The target is a RusA family crossover junction endodeoxyribonuclease from Erysipelotrichaceae. Its site comprises an exposed strand edge, a helix along one side and a neighbouring strand on the other. The binder is a 126-residue nanobody, numbered sequentially rather than by an antibody scheme.

Target sequence: MIPPTTTAQQKKVNFKTKTIYTNSSAVDARNKYRAHLAAHVPNKPIDGPITLSIIWGFPAGKHKNGEPCTNKPDLDNANKMLQDVMQELGFFKDDKNIVQLNLCKIWTWHPGVMIEIKKVGEE

Starting binder: EVQLVESGGGLVQPGGSLRLSCAASGRTSSIFAMAWFRQAPGQEREFVAGILWDAGYTLYADSVRGRFTNSRDNSKNTLYLQMNSLRAEDTAVYYCAASTSGIVLFSTGTSNFDYWGQGTLVTVSS

Computed backbone of the complex, before any changes:
Amino acid sequence: MIPPTTTAQQKKVNFKTKTIYTNSSAVDARNKYRAHLAAHVPNKPIDGPITLSIIWGFPAGKHKNGEPCTNKPDLDNANKMLQDVMQELGFFKDDKNIVQLNLCKIWTWHPGVMIEIKKVGEE
Amino acid sequence: EVQLVESGGGLVQPGGSLRLSCAASGRTSSIFAMAWFRQAPGQEREFVAGILWDAGYTLYADSVRGRFTNSRDNSKNTLYLQMNSLRAEDTAVYYCAASTSGIVLFSTGTSNFDYWGQGTLVTVSS
Repeated sequence: MIPPTTTAQQKKVNFKTKTIYTNSSAVDARNKYRAHLAAHVPNKPIDGPITLSIIWGFPAGKHKNGEPCTNKPDLDNANKMLQDVMQELGFFKDDKNIVQLNLCKIWTWHPGVMIEIKKVGEE
Repeated sequence: EVQLVESGGGLVQPGGSLRLSCAASGRTSSIFAMAWFRQAPGQEREFVAGILWDAGYTLYADSVRGRFTNSRDNSKNTLYLQMNSLRAEDTAVYYCAASTSGIVLFSTGTSNFDYWGQGTLVTVSS
């Protein structure tokens, strides 16, 4: 899937050329994450401390495969949307339990999102 | 339409090394990510190491970080797991997995990988 570039903040953008498509883009982005993740929600949310690692791969175009992506969205904003969707779906119990957050965005020939959720403190 | 075949499992002493291979065939150009998972008897299948296939970006479970190394050979469509400093708790059936989905998720006991190998047994005898 091509990762959404829209973030959690909704605001109206220039209406001169298109009507209201920008007002619904954050809803569409959330629904895209929900559609790809809903079937994989665990029977019970992960409880206790977790590490969350996420890599966004955007379509490279002319960029080199694996090259760091410096275009919008900002990593923190992209994570807020995806992390919120994951919590709402029931992947983990409470976002305060995320004790380590590793975020990366890259250009790739095969766009998508790679997510690792790891429970911490078990040996 | 993706087939995965693991090999390289066996019996090894603690502190030893072993290299697993996972040969992919079929529609390998559609692979987004690959991973190694393992399952000890009576346990849930757990994530070991993952790789974004095209970009080569690799993630490791904390229990294997620094001891295990993922790598790939694009000319052979083969994923490798070099396992060093093996311990008794590494004893498990090791599975190769692949996803053609544009979103992959893995955690202890759950994942959304589409294709799985049949597994290869690794026994670390203490």

At the start, binder CDR3 residues G102, V104 and F106 form backbone hydrogen bonds with target V113, I115 and I117, much like an added β-strand. Every structure and outcome here comes from computational prediction rather than measurement. Each round is compared with the baseline, the best design so far, and substitutions always refer to the binder.

The first round makes F32Y/G102R. F32, in CDR1, rests on target H110, G112 and V113, while G102 bonds to V113. Under this pair, predicted affinity goes down. Both new side chains hydrogen-bond to the target backbone, but binder I103 loses target I115 and V104 loses M114. The polar gains may not repay that lost packing.

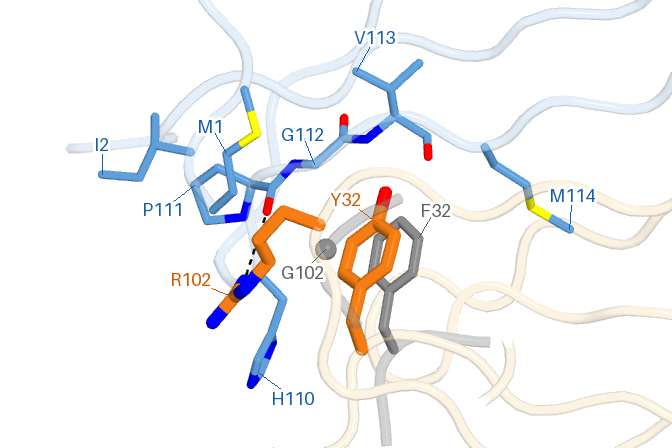
F32Y/G102R near target M1 and H110 to V113, with old side chains gray, new ones orange and target residues blue. Dashes in these pictures mark polar contacts in a single prediction; the discussion ignores those that don't recur across predictions.

G102L/F106Y changes two strand-pairing residues, with F106 also lying against target M114 and E116. Against the baseline, it likely loses heavily on binding. No reliable pose emerges, so contacts cannot explain the loss.

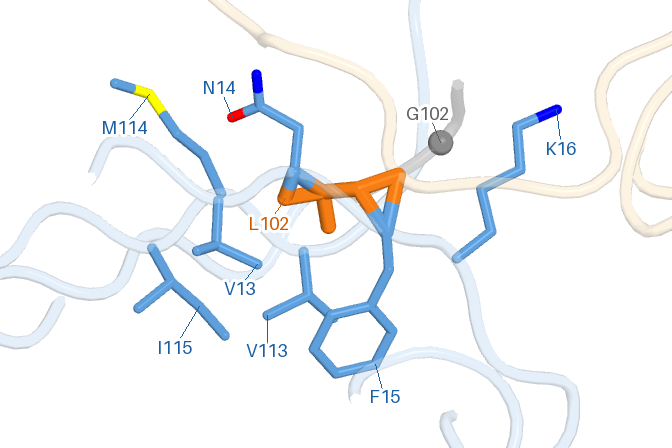
G102L with target V13 to K16 and V113 to I115.

G102K/L105F alters the glycine along with a CDR3 leucine touching target F91 and I115. For this binder, predicted association is disfavored relative to the baseline. K102 keeps the backbone bond, and F105 additionally reaches target H40, M86 and I117. Wider contact need not mean better fit, though either substitution could be responsible.

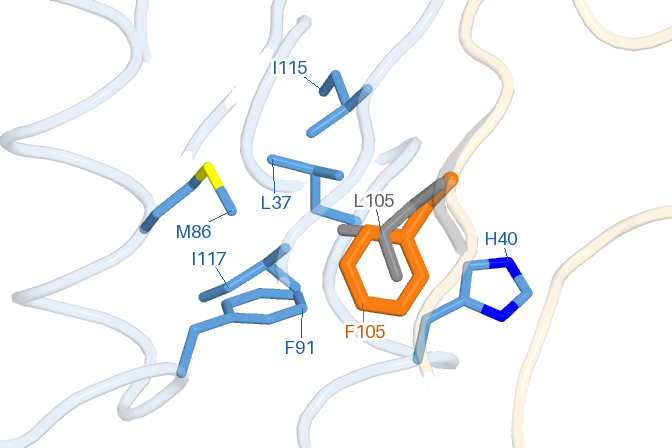
L105F among target L37, H40, M86, F91, I115 and I117.

Next is Y57F/G102S/V104I/S107D. Y57, in CDR2, touches target I55 and C104; G102 and V104 pair with the strand; S107 contacts target I117. The set makes the predicted interaction much weaker, and the placement is uncertain. Aspartate near the target's acidic E116 could be unwelcome, but nothing isolates it.

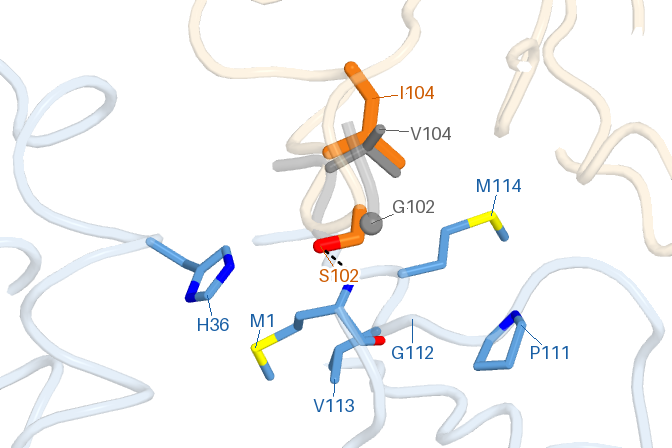
G102S/V104I near target M1, H36 and P111 to M114.

S29L/G102I replaces a CDR1 serine grazing target H110 and the glycine bonded to V113. The predicted effect is strongly unfavorable, with no dependable pose. Glycine permits close approach and unusual backbone angles, and a branched residue may interfere with either.

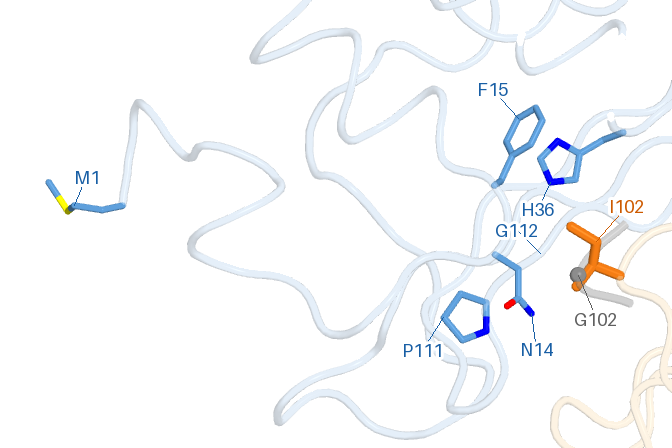
G102I with target M1, H36, P111 and G112.

In I51M/Y57L/G102L/S107M, the old residues respectively brush target M114, touch I55 and C104, bond to V113 and contact I117. Modelled with the target, this variant is seemingly a far weaker binder and cannot be placed with confidence. Every variant so far has replaced G102, which casts suspicion on that change without isolating it.

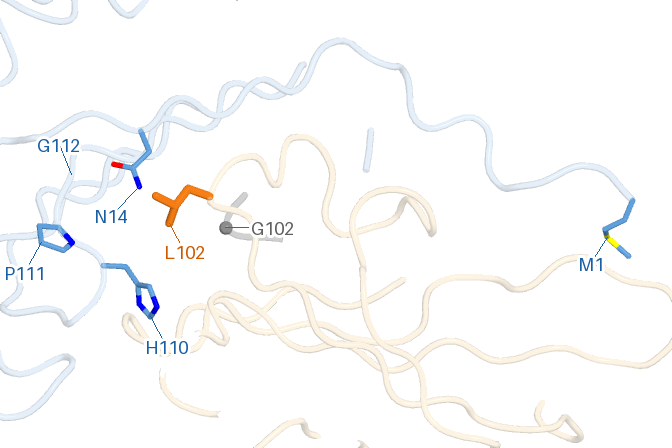
G102L near target M1, N14 and H110 to G112.

L52I/N112G changes a CDR2 leucine lying on target I55 and M114 and a CDR3 asparagine against target H40. Under these substitutions, computed affinity drops. I52 retains only M114, G112 hardly reaches H40, and binder F106 loses its backbone bond to I117. Small gains elsewhere apparently do not compensate.

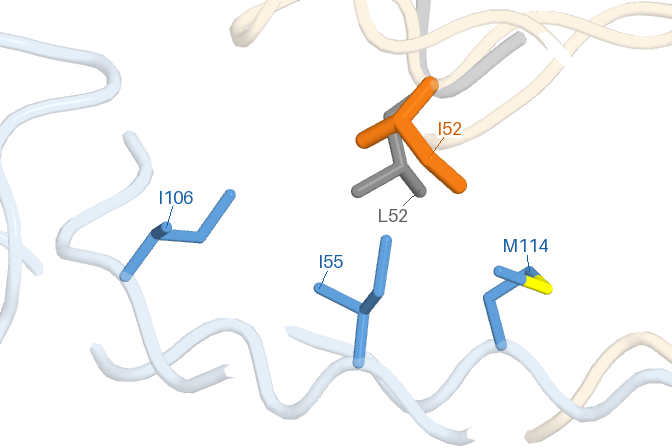
L52I beside target I55, I106 and M114.

S30T/D54G/Y57V/S107E follows. S30 has no steady contact, D54 bonds through its backbone to target N65 and touches W109 and H110, Y57 meets I55 and C104, and S107 meets I117. The variant likely loses to the baseline by a wide margin. Without a credible pose, the cause stays open, though it again puts an acid near target E116.

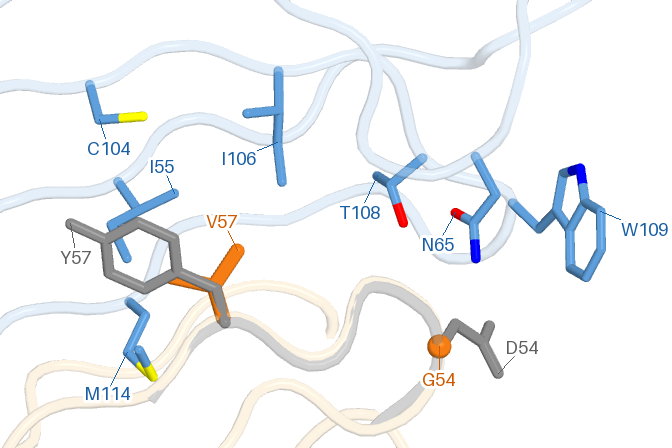
D54G/Y57V laid onto the earlier design's pose, near target I55, N65, C104 and W109.

I103L/F106L changes two hydrophobic CDR3 residues. I103 sits among target M1, H36, L37, V113 and I115, and F106 covers M114 and E116. Predicted association is strongly favored, and this becomes the baseline. L103 keeps the same partners, while L106 adds packing on I115 but loses the backbone bond to I117, which binder S107 now hydrogen-bonds instead. Leucine may fit one or both spots more comfortably, though the contacts hardly explain so large a gain.

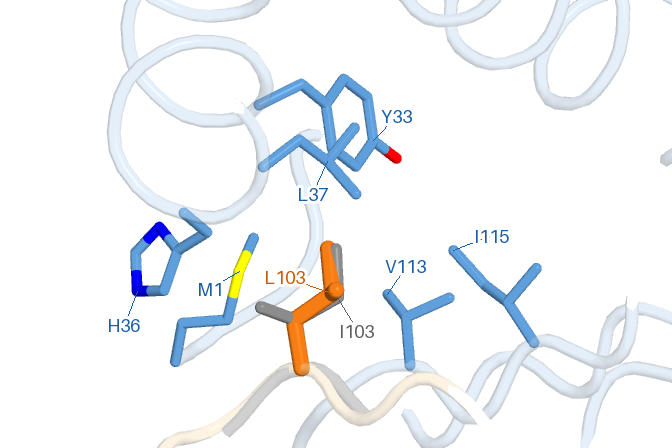
I103L among target M1, Y33, H36, L37, V113 and I115.

L106F/S107N replaces the leucine on target M114, I115 and E116 and the serine bonded to I117. Relative to the new baseline, the modelled interaction is much weaker. F106 packs only against M114, and N107 scarcely reaches I117. This hints that leucine at 106 mattered in the previous round, although the asparagine confounds the comparison.

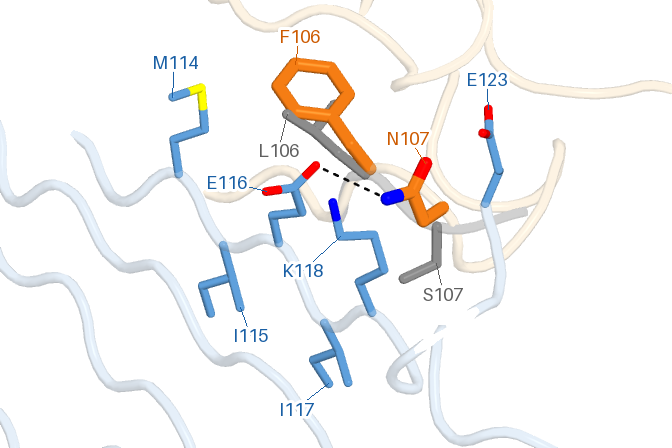
L106F/S107N along target M114 to K118 and E123.

S101Y/G102F puts rings in place of a CDR3 serine skimming target H36 and the glycine paired with V113. The computed effect is highly unfavorable, and no trustworthy pose results. Crowding at the start of the paired strand is one possible reason.

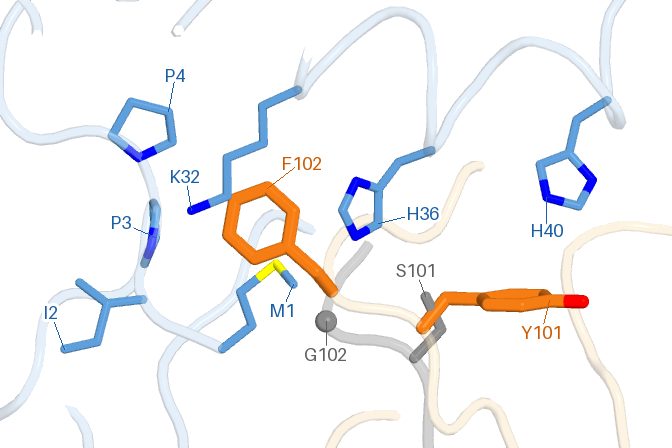
S101Y/G102F near target M1 to P4, K32, H36 and H40.

L103M/G109P changes the leucine between the target's helix and strand, plus a CDR3 glycine with no steady contact. The modelled variant is seemingly a stronger binder and is carried forward. M103 trades target M1 for Y33, P109 brushes P42, and binder T110 now packs against P42 and F91. Proline restricts the backbone and may hold the loop in a useful shape, though methionine could also contribute.

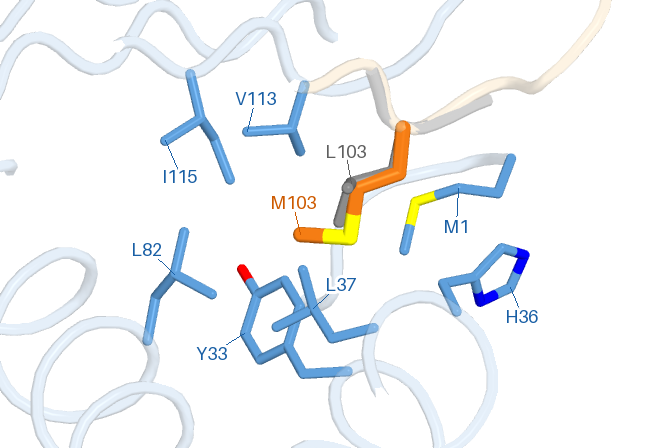
L103M among target M1, Y33, H36, L37, V113 and I115.

Y57I/L106F/S107N/P109G replaces residues touching target I55 and C104, covering M114 and E116, grazing E116 and I117, and brushing P42, respectively. Under this set, predicted affinity falls sharply. I57 shifts to target I106 and N107 bonds to I117, but binder T110 loses both P42 and F91. That fits the idea that proline organizes the loop, though the returning phenylalanine may also cost something.

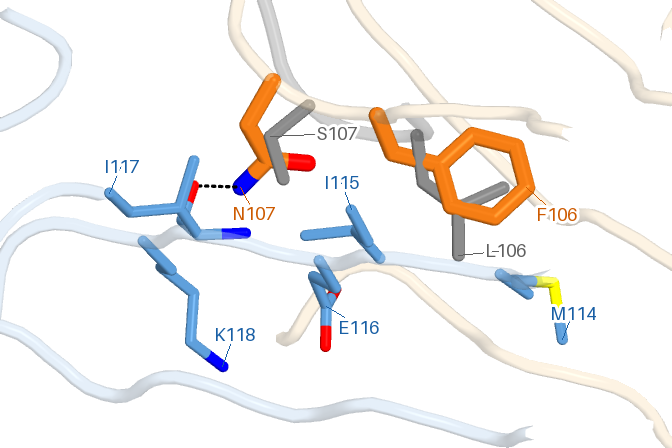
L106F/S107N beside target M114 to K118.

Y57S/S107N changes the tyrosine on target I55 and C104 and the serine grazing E116 and I117. Against the baseline, it likely loses on binding. S57 keeps only I55, and N107 bonds to the I117 backbone. Asparagine at 107 has now appeared in three losing variants, so it may be a poor fit, though these contacts do not show why.

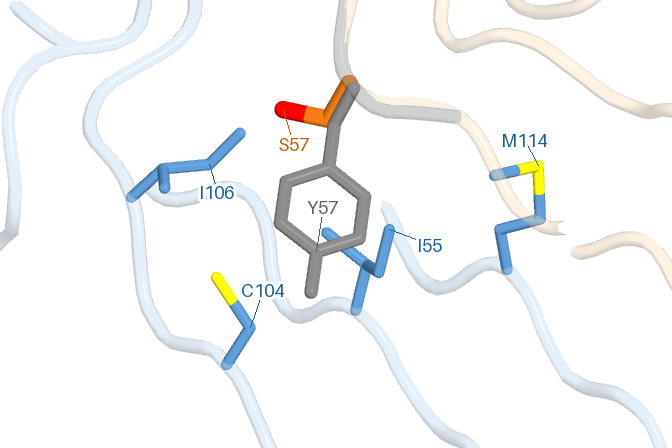
Y57S near target I55, C104, I106 and M114.

In I31V/Y57A/M103L/S107R, I31 of CDR1 skims target H110, Y57 lies on I55 and C104, M103 sits between helix and strand, and S107 grazes E116 and I117. Predicted association is favored, making this the baseline. V31 and A57 make only light contact, and L103 regains target M1 in place of Y33. R107 packs against E116 and K118, forms a salt bridge with E116 and bonds to the E123 backbone. Charge complementarity is a plausible reason, although four substitutions share the result. The ring at 57 appears dispensable here.

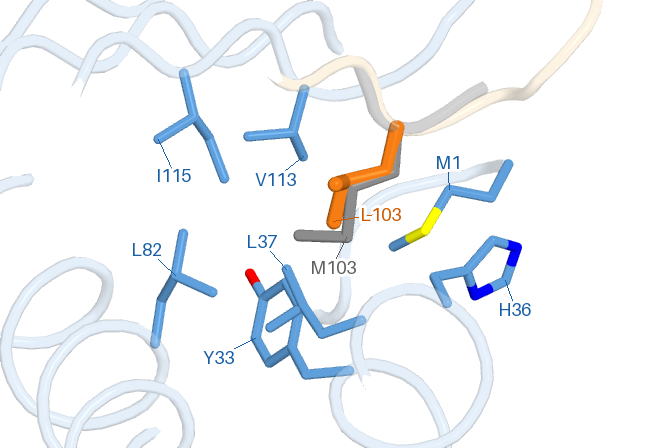
M103L among target M1, Y33, H36, L37, V113 and I115.

S29R/L103N replaces the serine near target H110 and the leucine contacting M1, H36, L37, V113 and I115. The pair makes the predicted interaction far weaker. R29 remains peripheral, while N103 hydrogen-bonds to the H36 backbone but loses the other four partners. A short polar side chain probably leaves this largely hydrophobic pocket unfilled.

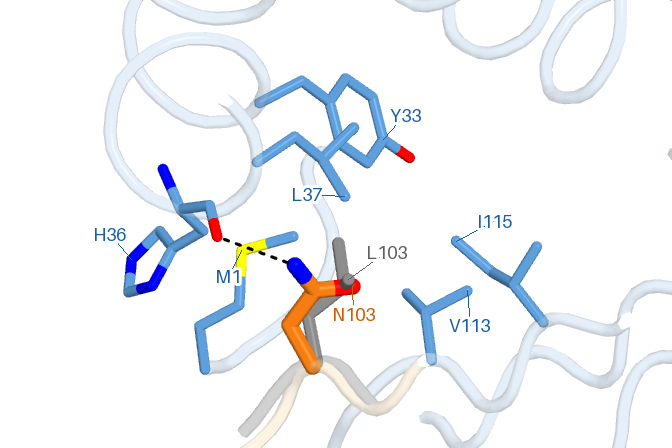
L103N with target Y33, H36, L37, V113 and I115.

L105A/L106I changes adjacent leucines, the first on target L37, H40, F91 and I115, the second on M114 and I115. The predicted effect is very unfavorable. A105 reaches only H40, and binder I106 keeps its backbone bond but packs against E116 in place of I115. Binder R107 also loses its bond to E123. Lost hydrophobic burial at 105 is a likely contributor.

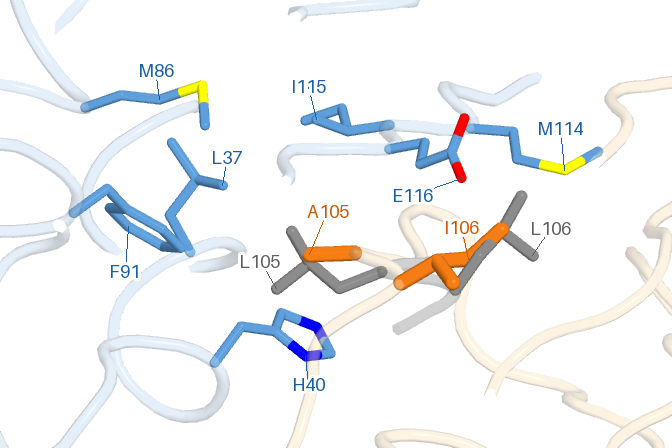
L105A/L106I near target L37, H40, F91 and M114 to E116.

G102Y/L103Y replaces the glycine bonded to target V113 and the leucine in the adjoining pocket. In the model, this variant is seemingly a much weaker binder, with no settled pose. Two rings may be more than this space accepts.

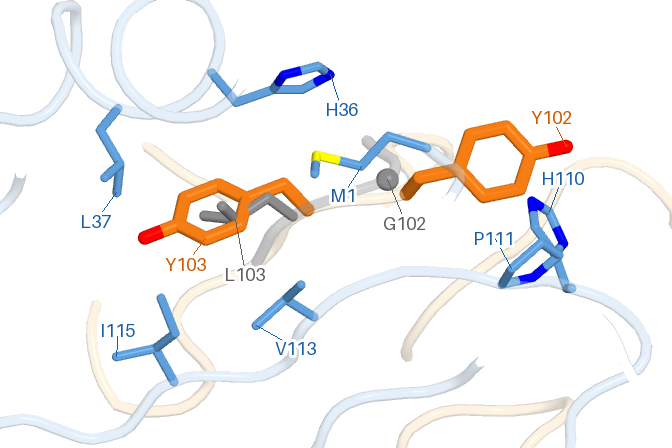
G102Y/L103Y laid onto the earlier design's pose, near target M1, H36, L37, V113 and I115.

The best design overall comes from the I31V/Y57A/M103L/S107R round and differs from the start by I31V/Y57A/I103L/F106L/S107R/G109P. It has a confidently modelled interface and is predicted to bind far better than the starting nanobody.

Final binder: EVQLVESGGGLVQPGGSLRLSCAASGRTSSVFAMAWFRQAPGQEREFVAGILWDAGATLYADSVRGRFTNSRDNSKNTLYLQMNSLRAEDTAVYYCAASTSGLVLLRTPTSNFDYWGQGTLVTVSS

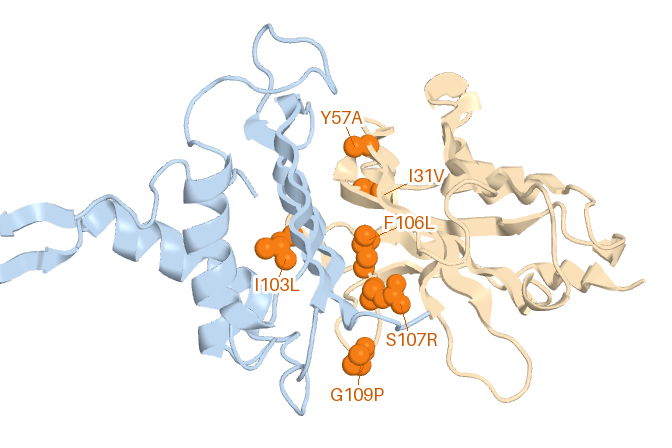
The final complex, with the target pale blue, the binder pale orange and side chains that differ from the start as orange spheres.

The predictions favor a CDR3 that pairs its backbone with target V113 and I115 through binder G102, V104 and L106. On the helix side, they favor leucine or methionine at binder 103 and leucine at 105, covering target L37, F91 and I115 between them. On the other face, leucine at 106 covers target M114, and arginine at 107 meets E116. Proline at binder 109 appears to help T110 reach target P42 and F91. Binder F32, L52, D54 and L59 supply the surrounding contacts, D62 forms a salt bridge with target K118, and position 57 can be as small as alanine.

The predictions argue against replacing binder G102, putting asparagine or tyrosine at 103, shrinking 105, using an aromatic residue at 106, or placing an acid or asparagine at 107. Because every round combines substitutions, each of these preferences is an inference from the pattern across variants.